A helical binder for a YbaB/EbfC family protein

A phenylalanine lies among methionines and leucines on a helix of the YbaB/EbfC family nucleoid-associated protein from Actinoallomurus, with arginines and glutamates close by. This protein, or possibly one domain of it, is the target for a 70-residue minibinder of two helices. Every structure and binding outcome here is a computer prediction, with nothing measured.

Target sequence: MTMPDPEDPSAPHLDAGMRRILTDFESEMEPLRALRQEMAELRGKGEAAGGQVTVEVTAAGVLTGVEFGPRALRLDRQALSAAILEASGKAVEDATTRLAELMGEGMAPFIEEADRFLDGLA

Starting binder: SQAELYFIASNAIDNLLEKHDEISEKFKKVIEKNEKGEDGAEEEFEELLEEAKKFAILVLITAKILPSLF

Backbone model:
């Protein structure tokens, strides 16, 4: 390792070290960006009435879709309403399970990157 | 509720991403100062290293806490 000349206005060792640390720091959070995207794209699904009513929700439990199969409209109004509520509850349960799995398993890669960054400073 | 847990987790992650971007921009500015030969760039970089180290520790703490909410 060549020590920089203090009178040299371009001290290459300092510049190279600074850029390496910035590169490492910028790469640290890529797994977390990926996780955030997975959360935004997560959907839970539930069904009722023998598959004739299907509901989709976001990770937050917000309804994004209701689909009726070919025999769904054979149900009377009360049965159809009950099927939608049942499918919705199942969709929220599915989203909850998927979000919990994502949190429990999705943190490990960005823990590894943060540890790697910290080790690089030692 | 499901909505509350989602927003707690997403807000924590968004705050980390925002803070990371702030520190990244500070690094870029300090590197530019150093390239221009401006006084104090090395001292500013060392302060920023401490900020980045504290941030990485916050990421590790957050990574342990968030899954425990679920």
């Amino acid at each position: 390792m060549t020590m920089p000349d203090p009178e040299d206005p371009s001290a290459p060792h300092l510049d190279a070290g600074m850029r390496r640390i910035l590169t490492d720091f910028e790469s640290e959070m890529e797994p977390l960006r990926a996780l955030r995207q997975e959360m935004a794209e997560l959907r839970g699904k539930g069904e009722a009435a023998g598959g004739q009513v299907t509901v989709e929700v976001t990770a937050a439990g917000v309804l994004t879709g209701v689909e009726f199969g070919p025999r769904a409209l054979r149900l009377d109004r009360q049965a159809l309403s009950a099927a939608i509520l049942e499918a919705s509850g199942k969709a929220v349960e599915d989203a909850t399970t998927r979000l919990a799995e994502l949190m429990g398993e999705g943190m490990a890669p960005f823990i590894e990157e943060a540890d790697r960054f910290l080790d690089g400073l030692a | 509720s499901q909505a509350e847990l989602y927003f707690i987790a997403s807000n924590a992650i968004d705050n980390l991403l925002e803070k990371h971007d702030e520190i990244s921009e500070k690094f870029k500015k300090v590197i530019e100062k150093n390239e221009k030969g401006e006084d104090g760039a090395e001292e500013e970089f060392e302060e920023l290293l401490e900020e980045a180290k504290k941030f990485a520790i916050l990421v590790l703490i957050t990574a342990k806490i968030l899954p425990s909410l679920f």

At the outset, the binder's first helix runs from the target's Ala59 and Ala60, past Arg36, Leu32 and Phe25, to Met18. Its second helix returns across Phe25 toward the target's Phe110 and Met107. Each round of replacements is made on the working design, the best so far, and judged against it.

The first design combines S10F, A41P, E42I and F70H, and is predicted to be a weaker binder. The binder's terminal Phe70 lies against the target's Leu99, Ala100 and Met103, whereas the more polar histidine misses Met103. Phe10 gains contact with the target's Arg36 and Met39, but binder Asp14 no longer nestles against that arginine. Proline at position 41 may also disturb the second helix.

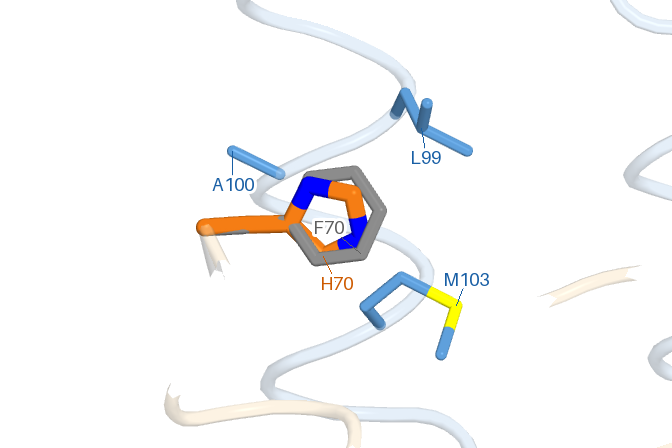
F70H beside the target's Leu99, Ala100 and Met103, with the old side chain gray, the new one orange and target residues blue. In every panel, a dashed line is a polar contact in that particular model; the text goes by what most predictions agree on, which may be fewer bonds.

With K28V, E35Y, E42L and F70H, predicted affinity falls. The binder's Lys28 and Glu35 form salt bridges with the target's Glu26 and Arg19, which uncharged valine and tyrosine cannot keep. Leu42 simply inherits the contact with target Leu14, and His70 reaches only target Ala100. Losses at both ends of the interface could contribute.

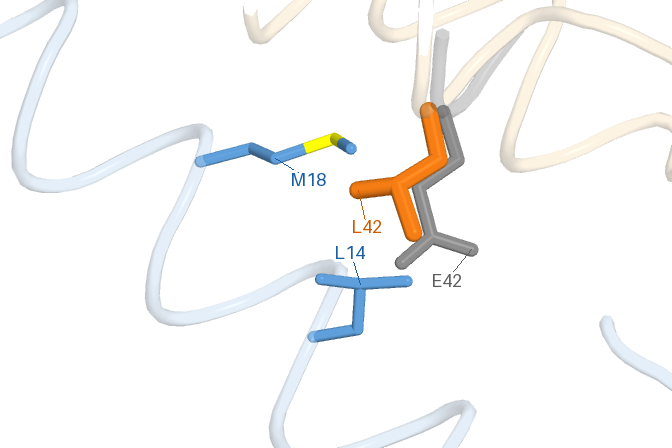
E42L with the target's Leu14 and Met18.

The combination S10G, D14N, S24A and L66Q is predicted to be neutral. Binder Asn14 trades the salt bridge to target Arg36 for a hydrogen bond, Ala24 settles against target Phe25, and Gln66 keeps the contact with target Met107. Small gains and losses may cancel, and the starting sequence remains the working design.

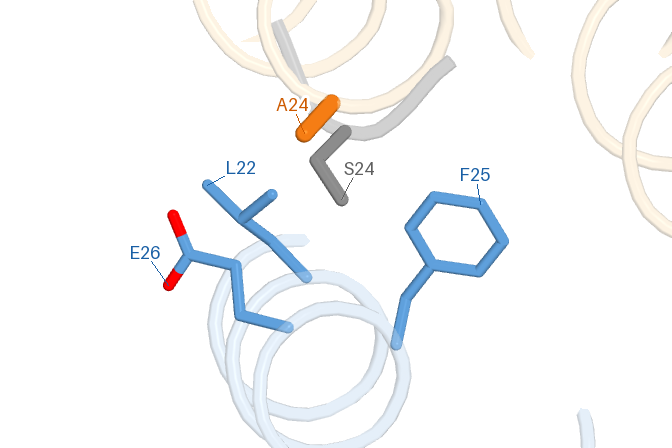
S24A near the target's Leu22, Phe25 and Glu26.

S24I and L60K together are predicted to be beneficial. Where serine only grazes the target, the larger, nonpolar Ile24 rests on its Phe25 and Glu26. Lys60 preserves leucine's contacts with the target's Ile111, Ala114 and Asp115 and adds a salt bridge to Asp115, since lysine offers a hydrocarbon stem as well as a charged tip. Either replacement could account for the gain, and both enter the working design.

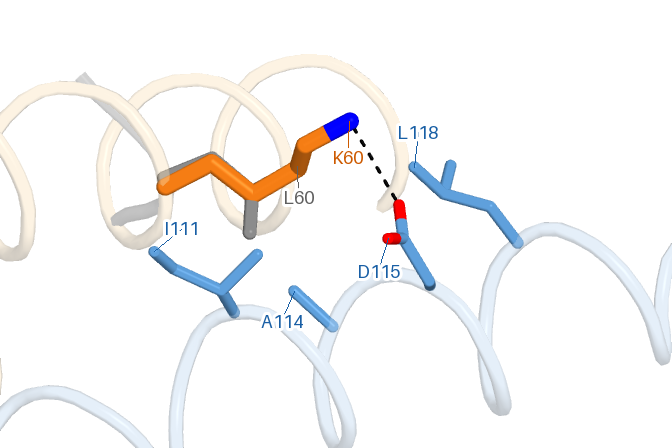
L60K with the target's Ile111, Ala114, Asp115 and Leu118.

A design carrying E42N, A52S, V59T and L66P is expected to be a much weaker binder. Ser52 and Thr59 retain their target neighbors but bring hydroxyl groups to the nonpolar Phe25 and Met29. Pro66 makes no lasting contact, and the binder's nearby Ala63 loses target Met107. Proline lacks the backbone hydrogen a helix needs, so distortion is a plausible contributor.

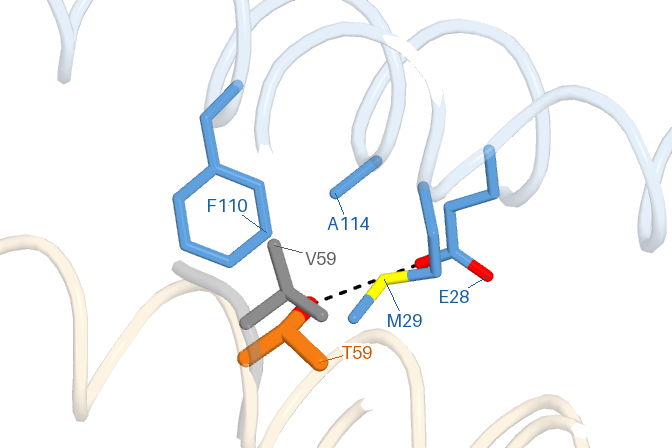
V59T among the target's Glu28, Met29, Phe110 and Ala114.

Predicted affinity is about unchanged by Q2Y, E35W, F55M and K60V. Tyr2 keeps a hydrogen bond to the backbone of target Ala59 and extends to Leu99, while Trp35 exchanges the salt bridge with target Arg19 for contact with Met1 and Pro4. Met55 loses target Phe25, and Val60 holds only Ala114. New nonpolar contact may offset the lost salt bridges, but the working design stays as it is.

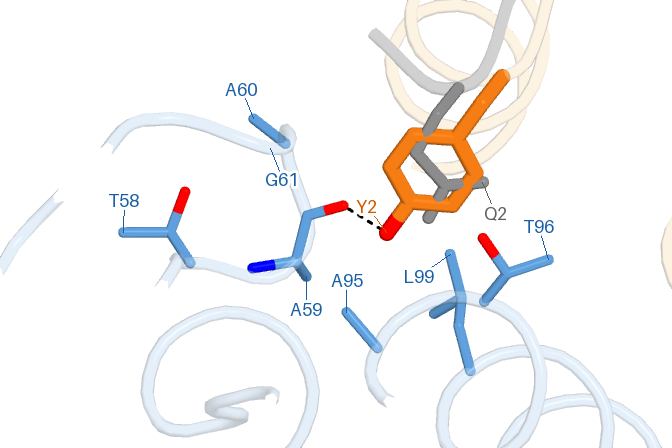
Q2Y near the target's Ala59, Ala60, Thr96 and Leu99.

Introducing A9F, I23L, A52F and F70W lowers predicted affinity sharply. Phe9 meets target Met103, while Trp70 shifts from that residue toward Thr96. Phe52 adds contact with target Ile21, but the binder's Phe27 loses target Phe25. Large rings in place of alanines may crowd these patches and displace their neighbors.

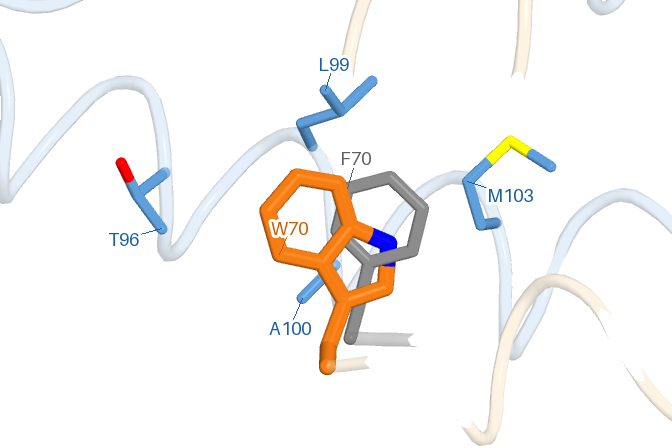
F70W with the target's Thr96, Leu99, Ala100 and Met103.

The set Y6W, H20F, K53W and L66K is predicted to be deleterious. In the working design, Tyr6 hydrogen-bonds to target Arg36 and touches Leu99, and tryptophan does neither. Phe20 cannot reproduce histidine's hydrogen bond to the backbone of target Phe25. Trp53 moves to the target's N-terminal segment, and Lys66 finds no stable partner. The new aromatic surface apparently fails to repay these losses.

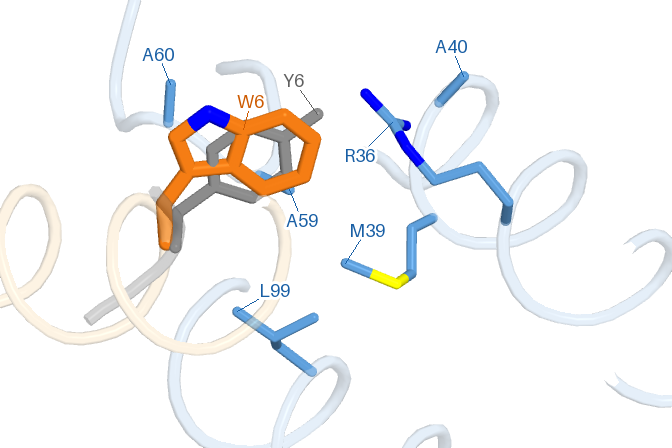
Y6W near the target's Arg36, Met39, Ala59, Ala60 and Leu99.

Predicted affinity is lower with I13T and K60I. The binder's Ile13 spans the target's Leu32, Arg36 and Met39, but the smaller, polar threonine reaches only Leu32. Ile60 loses the salt bridge and retains only target Ala114. Valine does the same at position 60 in a neutral design, which casts suspicion on I13T without isolating it.

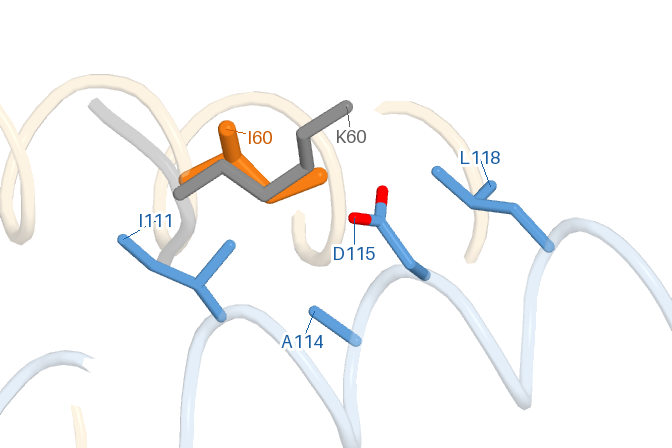
K60I with the target's Ile111, Ala114, Asp115 and Leu118.

The pair L16V and L17F yields what is expected to be a weaker binder. Both new side chains add contact with target Met29, and Phe17 also reaches Arg36. Around them, however, the binder's Asp21 loses its salt bridge to target Arg33, and Tyr6 its hydrogen bond to Arg36. The ring may disturb these arginines, so that broader contact comes at the expense of polar pairing.

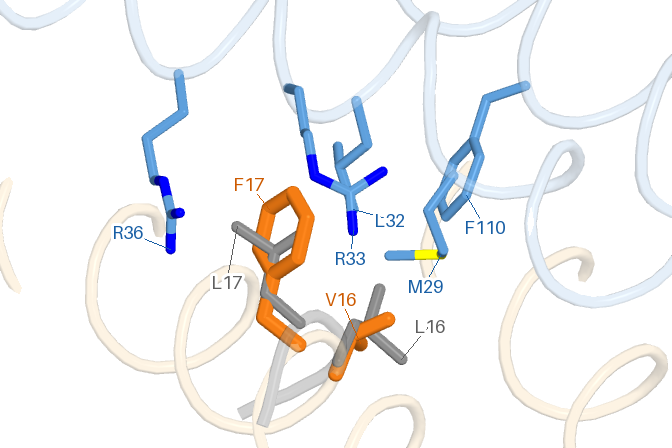
L16V and L17F near the target's Met29, Leu32, Arg33 and Arg36.

Predicted affinity falls steeply with D14Y, F45Y, L49N and L66I. Tyr14 still lies against target Arg36 but has no charge to pair with it. Tyr45 loses target Ile21, and polar Asn49 only brushes the Ile21 and Leu121 that leucine covers. Ile66 gains target Met103, which seems small compensation for a lost salt bridge and a loosened hydrophobic patch.

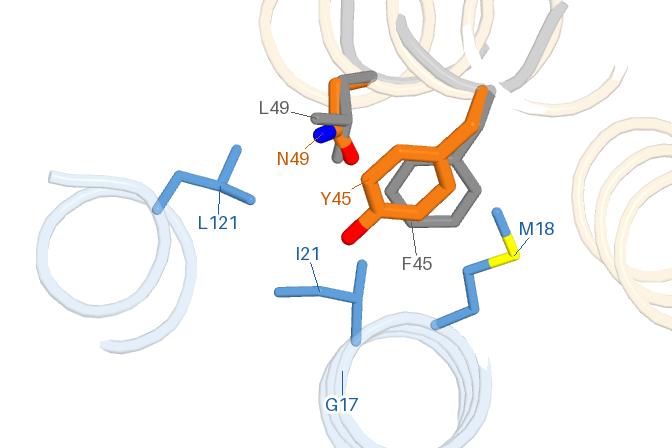
F45Y and L49N with the target's Met18, Ile21 and Leu121.

With Q2L, S10A, K53D and A56M, predicted affinity rises. Leu2 gives up glutamine's hydrogen bonds but sits against the target's Ala59, Ala60 and Thr96. Ala10 stays marginal, and Asp53 loses lysine's contacts with target Leu118 and Leu121. The long, flexible Met56 reaches the target's Phe25, Glu28 and Met29, where alanine meets only Leu118, and binder Ile13 gains target Leu35 and Met107. Better nonpolar filling is a likely explanation, though no single replacement can take the credit. All four join the working design.

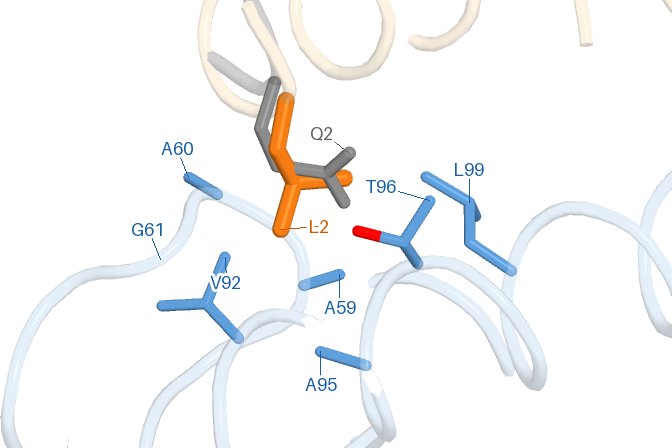
Q2L near the target's Ala59, Ala60, Thr96 and Leu99.

F45K with F55L is predicted to be neutral. Lys45 keeps target Met18 but loses Ile21, which the binder's Phe27 picks up while leaving Leu22 and Phe25. Leu55 loses target Met29 and only skims Phe25. The contacts do not explain why so much is tolerated.

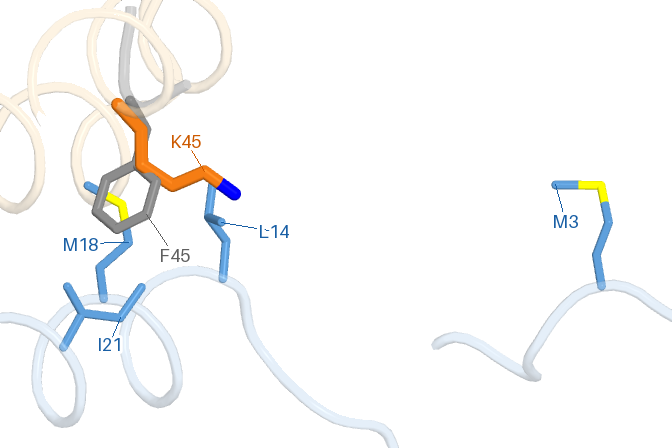
F45K with the target's Met18 and Ile21.

Little happens to predicted affinity with L16M and K28E. Methionine takes over leucine's contact with target Leu32, a conservative exchange. Glu28 loses target Leu22 and brings a like charge close to Glu26, with no evident net penalty.

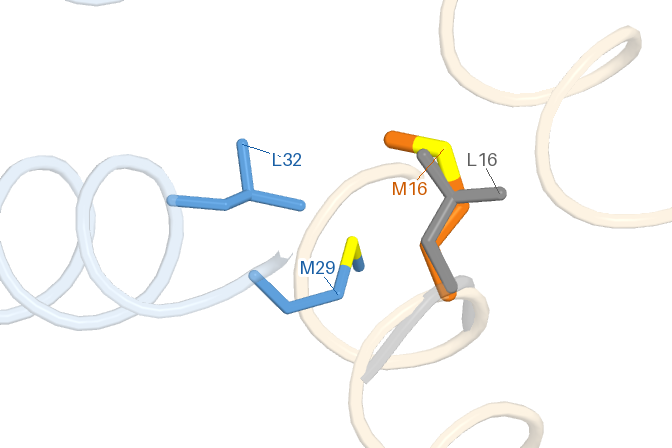
L16M beside the target's Met29 and Leu32.

A design with I57M and K60R is expected to bind about as well as the working design. Met57 keeps the contact with target Phe117. The binder's Lys60 now pairs with target Glu113, and arginine stays against Glu113 and Ala114 without that salt bridge, suggesting that this pairing is dispensable.

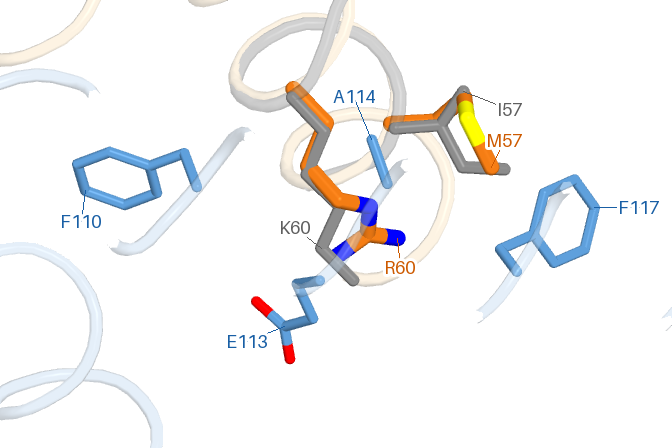
I57M and K60R with the target's Glu113, Ala114 and Phe117.

Together, A9F, F27Y, A52Q and A63L are predicted to be deleterious. Tyr27 adds target Ile21 and Leu63 adds Leu32, while Phe9 and Gln52 keep the partners of the alanines they replace. Elsewhere, the binder's Tyr6, Ile13 and Leu66 lose the target's Leu99, Met107 and Met103, respectively. Enlarging three alanines at once may wedge the helices away from the target.

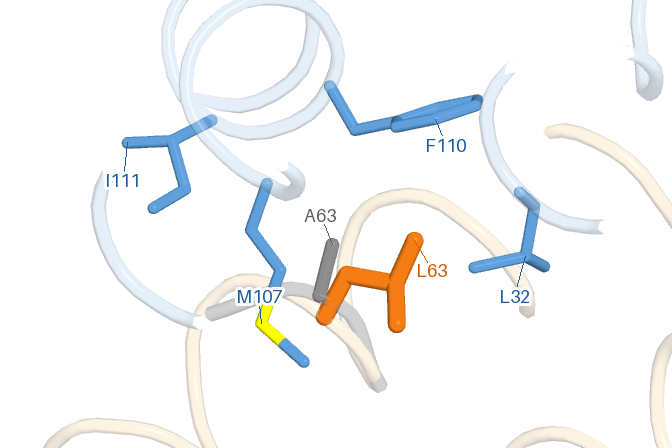
A63L among the target's Leu32, Met107, Phe110 and Ile111.

E42D and K60R leave predicted affinity essentially level. Aspartate, like glutamate, makes only glancing contact near target Met18. Arg60 touches only target Ala114, again forgoing the salt bridge at no apparent cost.

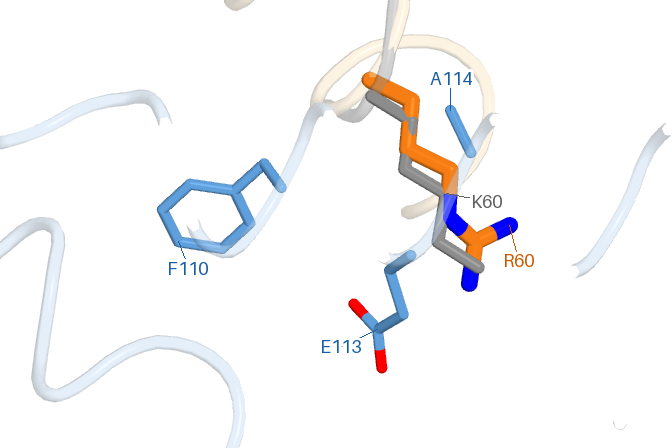
K60R with the target's Phe110, Glu113 and Ala114.

The predicted effect of F7H and E42R is neutral. His7 gives up phenylalanine's contact with target Ala60, and Arg42 has no persistent partner. Both positions seem peripheral, since neither the lost contact nor the reversed charge registers.

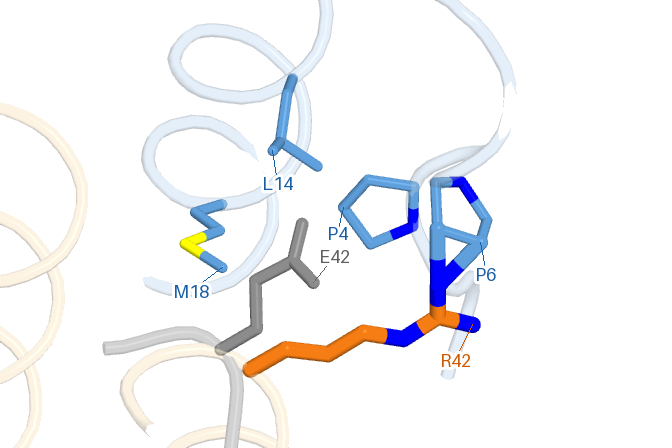
E42R near the target's Pro4, Pro6, Leu14 and Met18.

With E42K and L49V, predicted affinity is again about the same. Lys42 just reaches the target's Leu14 and Met18. Leu49 has only slight contact with target Ile21 in this working design, so shortening it to valine probably sacrifices little.

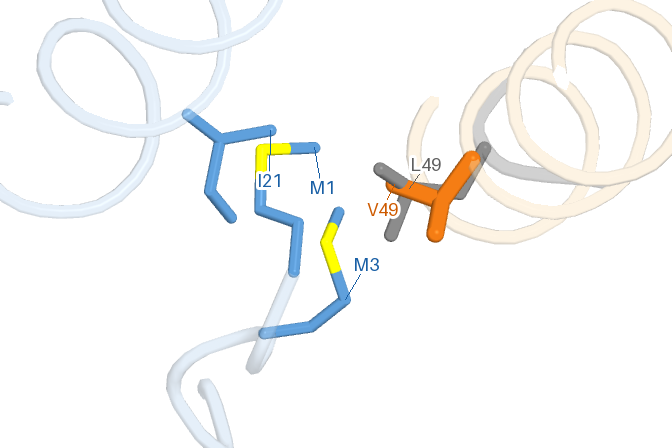
L49V with the target's Met1, Met3 and Ile21.

The best design overall carries S24I and L60K together with Q2L, S10A, K53D and A56M. It is expected to be a much stronger binder than the starting sequence, and its interface is modelled with confidence.

Final binder: SLAELYFIAANAIDNLLEKHDEIIEKFKKVIEKNEKGEDGAEEEFEELLEEADKFMILVKITAKILPSLF

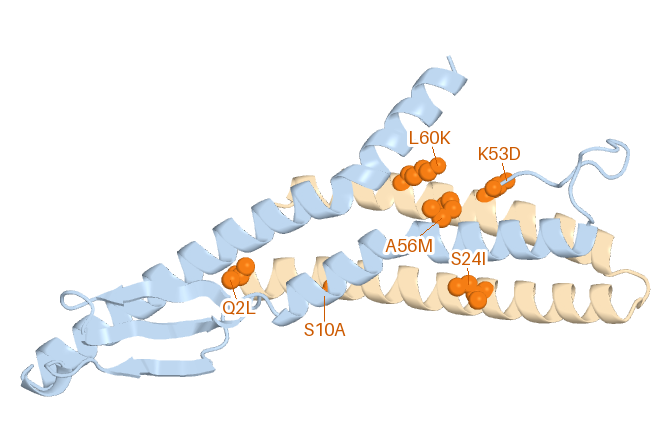
The whole final complex, with the target pale blue, the binder pale orange and side chains that differ from the start as orange spheres.

The predictions favor a continuous nonpolar face on both binder helices. The target's Phe25 and Met29 are its focus, covered between them by binder positions 20, 23, 24, 27, 52, 55, 56 and 59, with isoleucine at 24 and methionine at 56 each arriving in an improved design. Aliphatic side chains at 13 and 17 suit the stretch around target Leu32. Leucine at 2 and phenylalanine at 70 cover the region of target Thr96 to Met103.

The predictions also favor keeping polar partners along this face: binder Tyr6 and Asp14 for target Arg36, Asp21 for Arg33, and His20 for the backbone of Phe25. Position 60 is suited by lysine or arginine, although its salt bridge appears optional, and positions 7 and 42 look permissive. Best avoided are helical prolines, larger residues in place of the alanines at 9, 52 and 63, a polar residue at 13, a ring at 17, and histidine or tryptophan at 70. These cautions all come from combined replacements, so each is an inference about an individual position.